# Fitting a nanobody to a GTP-dependent dephospho-CoA kinase

An arginine stands on a helix at one side of this binding site, a positive charge among leucines, with a run of acidic residues on the other side. The target is the GTP-dependent dephospho-CoA kinase of Candidatus Marsarchaeota, possibly just one domain of it, and the binder is a 114-residue nanobody. All structures and outcomes here are computed, not measured: each effect comes from comparing modelled interfaces.

Target sequence: MPRLVWTLPLKLRPKLARPLDKVYSAHEFEKLISRVNPRRLVTVGDIVTASVIQKGIVPKIGIIDGKTKRERTDINLPFNLKKAKTWNPAGSISLDAIFTLRLLIFKKSPYILFIEGEEDLLTIPALILCPNGYTVCYGQPDMGVVCIKVNKNKRGLALSIFRQMEARLYE

Starting nanobody: QVQLVESGGGLVQAGGSLRLSCAASGSITVIRQSGWYRQAPGKQRELVAAINAADDIEYADSVKGRFTLSRDNAKNTVYLQMNSLKPEDTAVYYCNVLKLGYYWGQGTQVTVSS

Predicted structure:
Amino acid sequence: MPRLVWTLPLKLRPKLARPLDKVYSAHEFEKLISRVNPRRLVTVGDIVTASVIQKGIVPKIGIIDGKTKRERTDINLPFNLKKAKTWNPAGSISLDAIFTLRLLIFKKSPYILFIEGEEDLLTIPALILCPNGYTVCYGQPDMGVVCIKVNKNKRGLALSIFRQMEARLYE
Amino acid sequence: QVQLVESGGGLVQAGGSLRLSCAASGSITVIRQSGWYRQAPGKQRELVAAINAADDIEYADSVKGRFTLSRDNAKNTVYLQMNSLKPEDTAVYYCNVLKLGYYWGQGTQVTVSS
Repeated sequence: MPRLVWTLPLKLRPKLARPLDKVYSAHEFEKLISRVNPRRLVTVGDIVTASVIQKGIVPKIGIIDGKTKRERTDINLPFNLKKAKTWNPAGSISLDAIFTLRLLIFKKSPYILFIEGEEDLLTIPALILCPNGYTVCYGQPDMGVVCIKVNKNKRGLALSIFRQMEARLYE
Repeated sequence: QVQLVESGGGLVQAGGSLRLSCAASGSITVIRQSGWYRQAPGKQRELVAAINAADDIEYADSVKGRFTLSRDNAKNTVYLQMNSLKPEDTAVYYCNVLKLGYYWGQGTQVTVSS
């Protein structure tokens, strides 16, 4: 059964190479997450998610790669966290991942969302789908953690990126 | 964490060929949004070739017809076949992967003698 995905076109590489918002150092990130409401926090990536959980903060949704579950997430299970799983191929955003994110945002309980594939582009649908006042954080290589407080402008940025992505049937 | 290892560089005479490889190392991941860049002494790093998850490929005008990018998803490796090499192709060649942000390899030197 073919699955609907949106692939990132080559022309968008430079735009996504840059951080989408302010980059926080490790110290700045620690201060930020101590002030944020965890029930309105979404983390994208194994390292960012593990970092928050190790500090005793359970995000509303922690989005991690299924491969890293085998290497890192077992260390971080001090709680009986609810778990969900979806599929998202590398370099893409799948319809499956979009629907799962929408579902989990409106659950009462926090979730760890395991991704079969790659999770980092899921920052984009997270920014689109989360209500205003949520914070979405992801890692930026060699720079730190990018954290985005969701508002009309940041949702609009994420929408403008998504609208340029190319719909394809994945087989 | 993504770690990329380039190989296949070296010294070659003009008109010759080289094949560069870029493999992910460590605990990683499909190289679906990847590319090759190069930096000659005193110049800025420039795109050579890039491929996305849908297998769309872009080449710099200066290498079209001479260089071919390919990907082996089973080996998590991207290749750059460089034919008809010219002295102006001399540079350090870098592989990268785009997730959010670029992940870079260490680079491999390509030197084309006249």

Numbering runs sequentially along each chain and follows no antibody scheme. Each design makes a pair of edits to the running best, which begins as the starting nanobody. Edited residues always belong to the binder.

## 1. What do K99R and Y102Q do?

In CDR3, Lys99 forms a salt bridge with target Glu118 and rests against Asp120. Tyr102 lies on target Ala17.

Prediction: The modelled interface improves, and both edits enter the running best. Arg99 bridges to target Glu119 and Asp120, while Gln102 keeps the Ala17 contact. Binder Val30 loses its contact with target Ala90. Arginine's broad charged tip may suit the acidic cluster, though neither edit is tested alone.

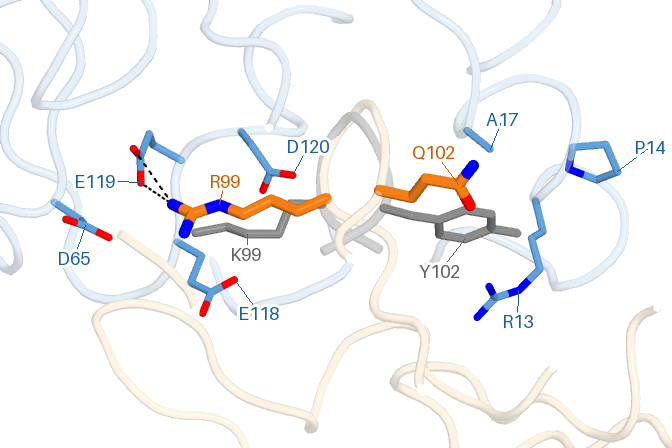
K99R and Y102Q near target Ala17, Glu118, Glu119 and Asp120, with old side chains gray, new ones orange and target residues blue. These views use one predicted model apiece and draw its polar contacts as dashes; the text counts only contacts that most of the models share.

## 2. How does the binder fare with T29R and S34D?

Both sit in CDR1. Thr29 hydrogen-bonds to target Glu118, and Ser34 has no stable contact.

Prediction: Computed binding goes down sharply. Arg29 forms a salt bridge with target Asp65 and lies against Lys67, while Asp34 only grazes Arg13. The new bridge may not repay losing the hydrogen bond and placing arginine beside a lysine.

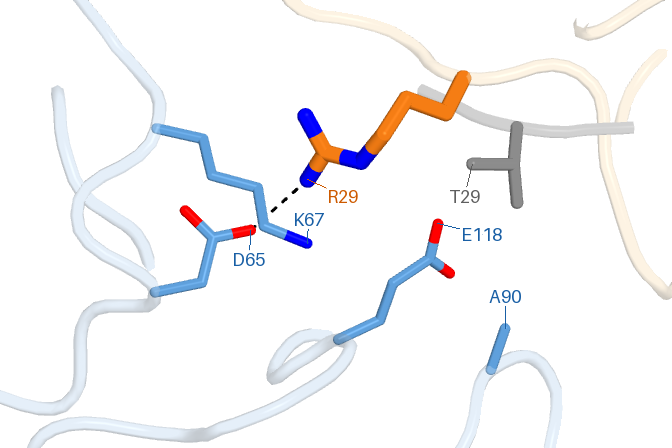
T29R with target Asp65, Lys67, Ala90 and Glu118.

## 3. What follows from A50I and D56L?

In CDR2, Ala50 brushes target Leu10 and Arg13. Asp56 pairs with target Arg168 but also sits near the like charge of Glu166.

Prediction: This design scores far below the running best, with no reliable placement on the target. Leucine removes the repulsion but also the salt bridge, and isoleucine may be too bulky at position 50.

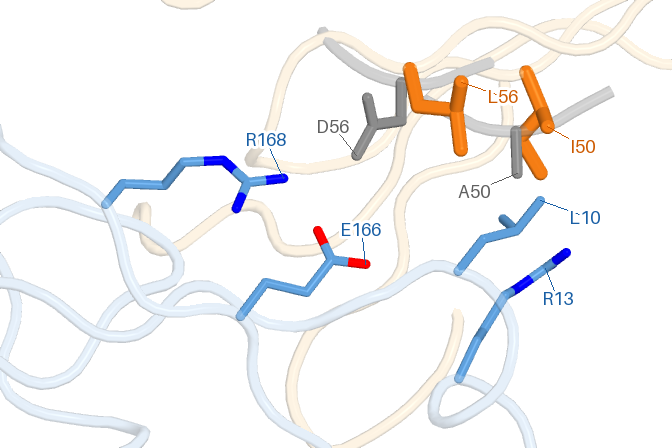
A50I and D56L with target Leu10, Arg13, Glu166 and Arg168.

## 4. Do T29W and Q33L help or hurt?

In CDR1, Thr29 hydrogen-bonds to target Glu118. Gln33 hydrogen-bonds to the backbone of target Leu8 and Pro9, and packs against Leu8 and Leu10.

Prediction: The pair is expected to hurt badly, and the binding mode becomes uncertain. Both edits trade a polar side chain for a hydrophobic one, probably leaving polar groups on the target without partners.

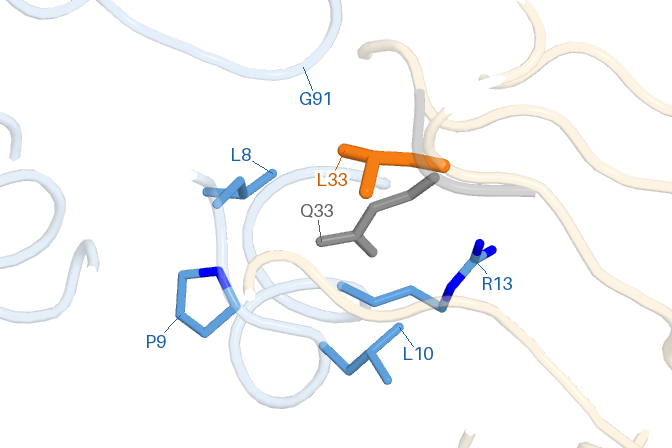
Q33L, laid onto the earlier design's pose, with target Leu8, Pro9, Leu10 and Arg13.

## 5. What comes of I51V and N52L?

In CDR2, Ile51 lightly touches target Leu10. Asn52 packs against that leucine and hydrogen-bonds to the backbone of target Leu8.

Prediction: The modelled interface deteriorates severely, leaving no trustworthy pose. Leucine is close to asparagine in size, but its side chain cannot make the hydrogen bond, a plausible cause. The shortening at position 51 may also contribute.

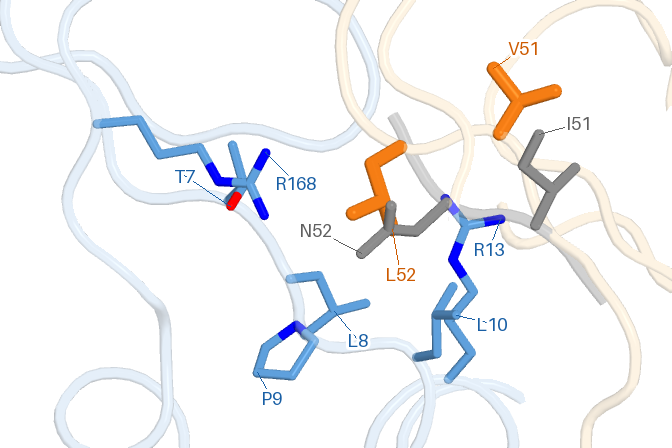
I51V and N52L with target Leu8, Leu10 and Arg13.

## 6. What effect do I28M and Y103F have?

Ile28 in CDR1 grazes target Glu118, and Tyr103 in CDR3 rests on target Pro141.

Prediction: Computed binding falls steeply, and the complex cannot be modelled with confidence. The contacts do not explain why such mild substitutions cost so much.

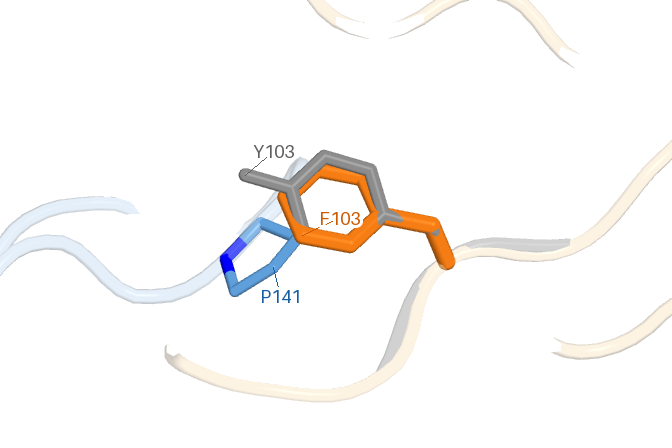
Y103F, laid onto the earlier design's pose, with target Pro141.

## 7. Where do A54D and Y103V lead?

Ala54 in CDR2 packs against target Arg168, while Tyr103 in CDR3 lies on target Pro141.

Prediction: The edits are predicted to be very harmful, and no dependable pose emerges. Aspartate might seem a match for Arg168, but it adds negative charge near target Glu166 and binder Asp56. Valine's share of the loss is unknown.

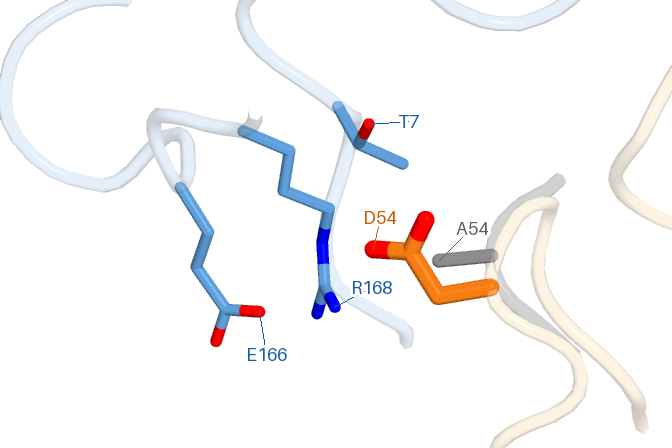
A54D, laid onto the earlier design's pose, with target Thr7, Glu166 and Arg168.

## 8. What happens with G101F and Q102S?

In CDR3, Gly101 makes a backbone-to-backbone hydrogen bond with target Leu16, and Gln102 sits against target Ala17.

Prediction: The design scores well below the running best, its position on the target unresolved. Glycine lets backbones approach closely and adopt unusual angles, so a phenyl ring may disrupt that fit. Serine may also cover Ala17 less well.

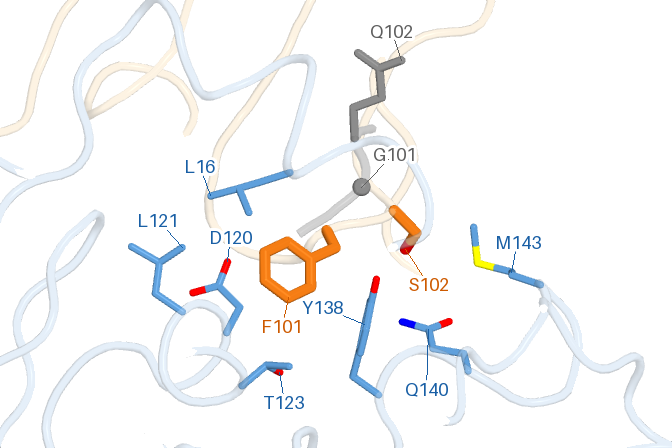
G101F and Q102S with target Leu16, Asp120, Leu121 and Tyr138.

## 9. How do I57N and G101Q affect the interface?

Ile57 in CDR2 has only a glancing contact with target Leu10. Gly101 in CDR3 bonds to the backbone of target Leu16.

Prediction: The modelled interface deteriorates greatly, with no convincing docking. A polar replacement for Gly101 fails as the aromatic one does, hinting that the position has no room for a side chain, although I57N could share the blame.

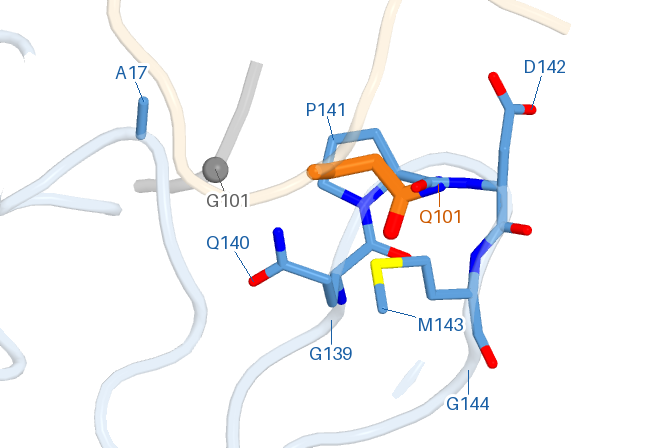
G101Q, laid onto the earlier design's pose, with target Ala17, Gln140 and Pro141.

## 10. What do A50G and L98Q change?

Ala50 in CDR2 brushes target Leu10 and Arg13. Leu98 in CDR3 lies along the target helix carrying Arg13, Leu16 and Ala17.

Prediction: Computed binding drops a long way, and the pose is in doubt. Glutamine probably fits this largely nonpolar surface poorly, while glycine may loosen CDR2.

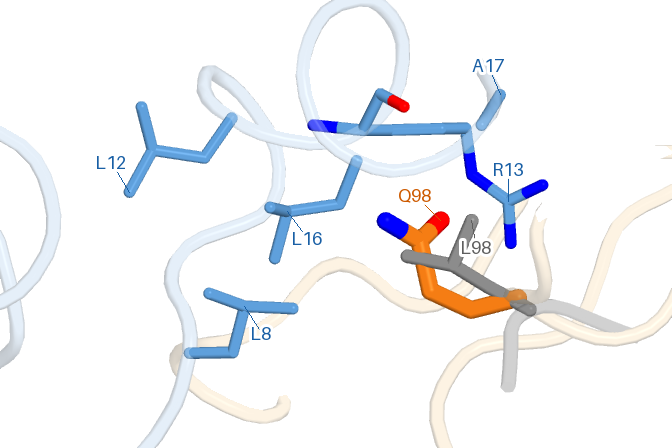
L98Q, laid onto the earlier design's pose, with target Arg13, Leu16 and Ala17.

## 11. How does the binder respond to I31N and Y103I?

Ile31 in CDR1 packs against target Ala90, and Tyr103 in CDR3 against target Pro141.

Prediction: The pair is expected to help, and both edits are carried forward. Asn31 only skims Ala90 and Ile103 has no lasting target contact, so the contacts do not explain the gain. The ring on Pro141 appears dispensable, which casts suspicion on the partner edits in designs 6 and 7.

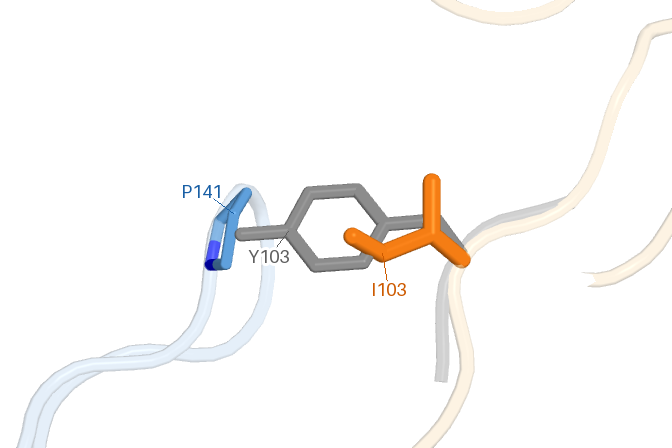
Y103I with target Pro141.

## 12. Are I57F and N96M helpful or harmful?

Ile57 in CDR2 grazes target Leu10. Asn96 in CDR3 hydrogen-bonds to target Arg13 in the starting design but has no steady contact in the running best.

Prediction: They are predicted to be strongly harmful, leaving the binder without a credible placement. Such sparse contacts offer little explanation, though larger side chains could disturb the binder's own packing.

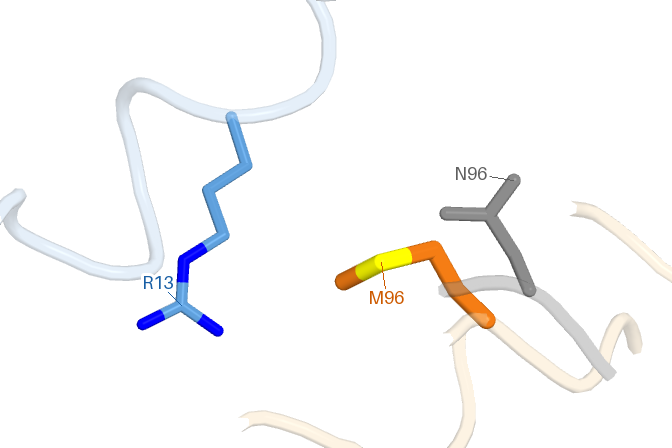
N96M with target Arg13.

## 13. What results from T29K and R99H?

Thr29 in CDR1 now lightly touches target Ala90 and Glu118. Arg99 in CDR3 forms salt bridges with target Glu119 and Asp120.

Prediction: The design scores far below the running best and has no reliable pose. Histidine is shorter and mostly neutral, so it probably cannot keep those bridges. Lysine at 29 may also be unwelcome near target Lys67.

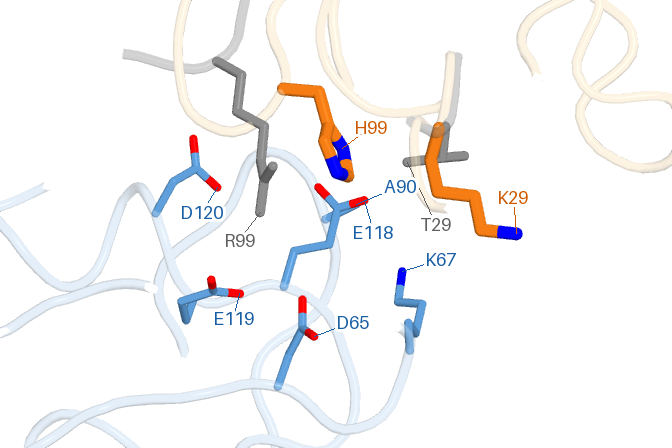
T29K and R99H, laid onto the earlier design's pose, with target Lys67, Glu118, Glu119 and Asp120.

## 14. What do G35D and R99Y bring?

Gly35, at the end of CDR1, makes no stable target contact. Arg99 in CDR3 pairs with target Glu119 and Asp120.

Prediction: Computed binding goes down heavily, and the modelled arrangement is uncertain. Tyrosine offers the acidic cluster no positive charge, while aspartate may crowd the space that glycine leaves inside the binder.

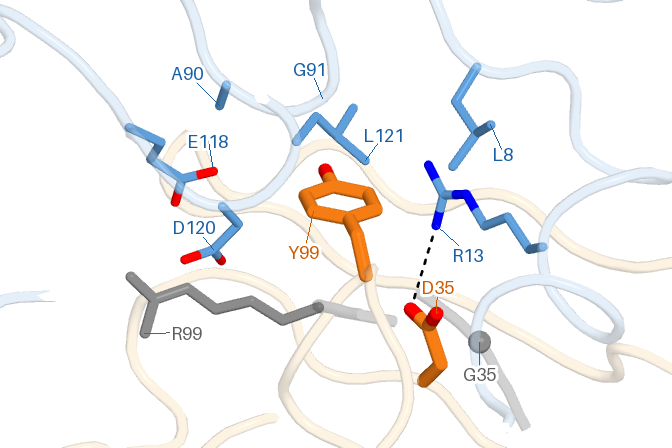
G35D and R99Y with target Arg13, Glu118 and Asp120.

## 15. What is the effect of R32S and R99K?

Arg32 in CDR1 lies over target Ala90 and Gly91 and forms salt bridges with Glu118 and Asp120. Arg99 in CDR3 bridges to target Glu119 and Asp120.

Prediction: The edits are predicted to be harmless but bring no clear gain, so the running best stands. Ser32 just brushes Ala90 and Gly91, Lys99 keeps a salt bridge to Asp120, and binder Leu100 gains contact with target Leu20. A positive charge at 99 may be enough to hold the acidic cluster.

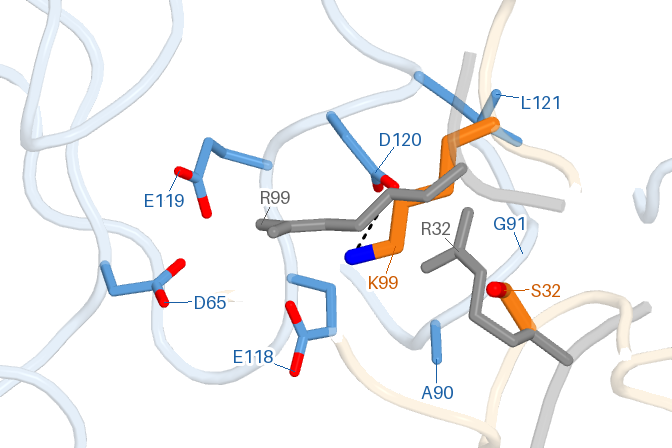
R32S and R99K with target Ala90, Gly91, Glu118, Glu119 and Asp120.

## 16. How do L98F and G101N turn out?

In CDR3, Leu98 packs against target Arg13, Leu16 and Ala17, and Gly101 hydrogen-bonds to the Leu16 backbone.

Prediction: The modelled interface deteriorates drastically, with no well-defined pose. Even a modest side chain at 101 may spoil the backbone fit, and phenylalanine may be the wrong shape for the helix face.

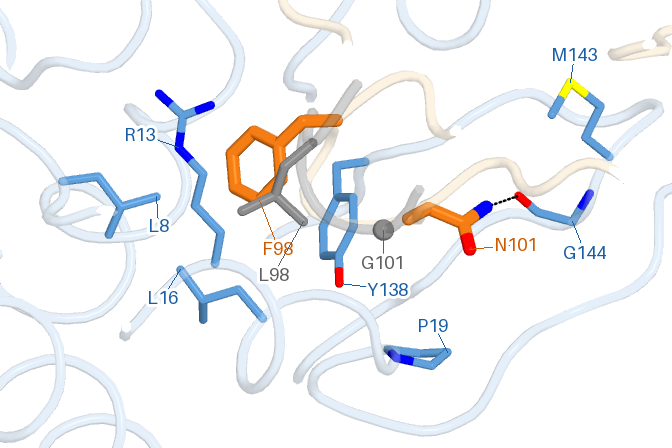
L98F and G101N with target Leu8, Arg13, Leu16 and Tyr138.

## 17. What happens with L100Q and Q102F?

In CDR3, Leu100 nestles among target Asp120, Leu121, Thr123 and Tyr138, while Gln102 rests on target Ala17.

Prediction: The pair is expected to hurt greatly, and the binder finds no convincing seat. Burying a polar amide in leucine's pocket is the likelier cause, since the starting design accommodates an aromatic ring at 102.

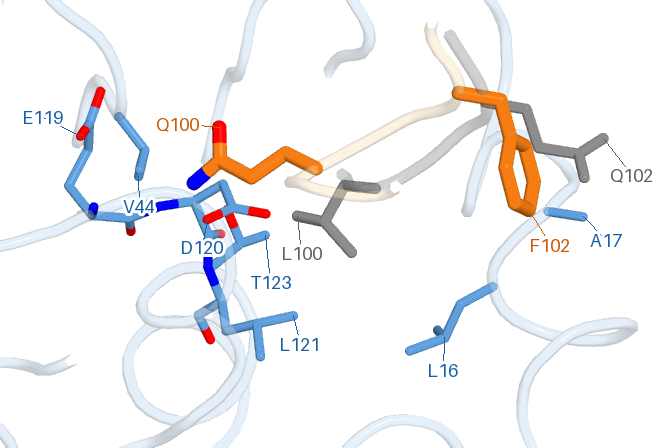
L100Q and Q102F, laid onto the earlier design's pose, with target Ala17, Asp120, Leu121 and Thr123.

## 18. What do Q33D and N96S do?

Gln33 in CDR1 hydrogen-bonds to the backbone of target Leu8 and Pro9 and packs against Leu10. Asn96 in CDR3 has no steady contact.

Prediction: Computed binding goes up, and both edits are kept. Asp33 gives up the backbone bonds to pack against target Arg13 and form a salt bridge with it. Ser96 has no stable contact either, and binder Ala54 loses touch with target Arg168. The new charge pair is the likeliest benefit, though it is not isolated.

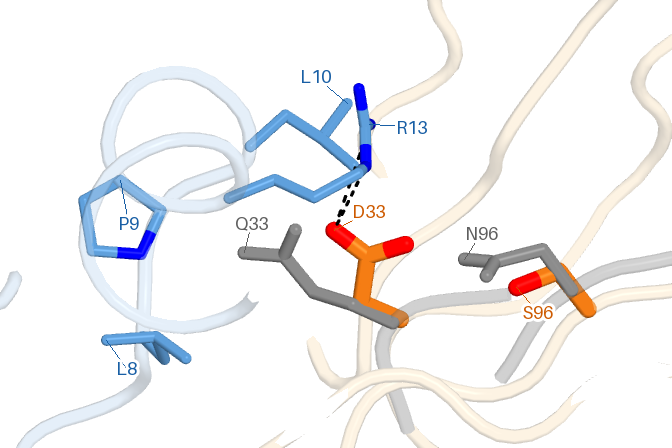
Q33D and N96S with target Leu8, Pro9, Leu10 and Arg13.

## What does this target want from a binder?

The overall best is design 18, carrying I31N, Q33D, N96S, K99R, Y102Q and Y103I. It scores far above the starting nanobody, and its interface is predicted with confidence.

Final nanobody: QVQLVESGGGLVQAGGSLRLSCAASGSITVNRDSGWYRQAPGKQRELVAAINAADDIEYADSVKGRFTLSRDNAKNTVYLQMNSLKPEDTAVYYCSVLRLGQIWGQGTQVTVSS

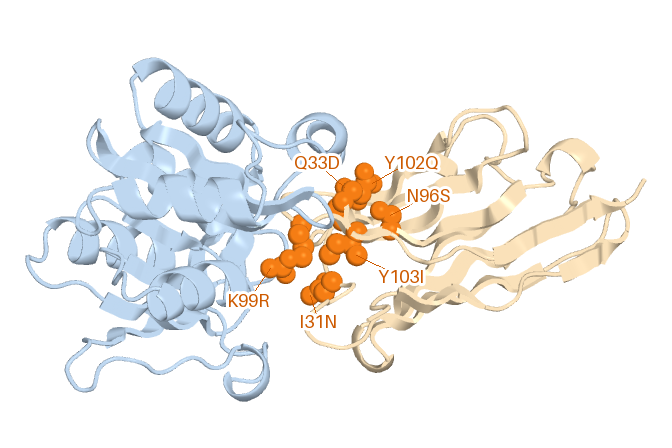
The final complex, with the target pale blue, the binder pale orange and side chains that differ from the start as orange spheres.

The predictions favor a CDR3 built around binder positions 98 to 101. Leu98 covers the target's Arg13 helix. Position 99 suits arginine or lysine, facing target Glu118, Glu119 and Asp120. Leu100 fills the pocket lined by target Leu16, Leu121, Thr123 and Tyr138 and bonds through its backbone to Asp120, while Gly101 pairs with the Leu16 backbone.

Around this core, they favor acidic side chains facing target Arg13, supplied by binder Asp33 and Glu58, and Asn52 bonded to the backbone of target Leu8. Binder Arg32 adds salt bridges to the acidic cluster but appears replaceable, as does Tyr103.

They disfavor adding a side chain at binder position 101, removing the positive charge at 99, making 98 or 100 polar, placing leucine at 33 or 52, and putting large residues at 29. Because every edit comes with a partner, these preferences remain inferences, strongest where different replacements at one position agree.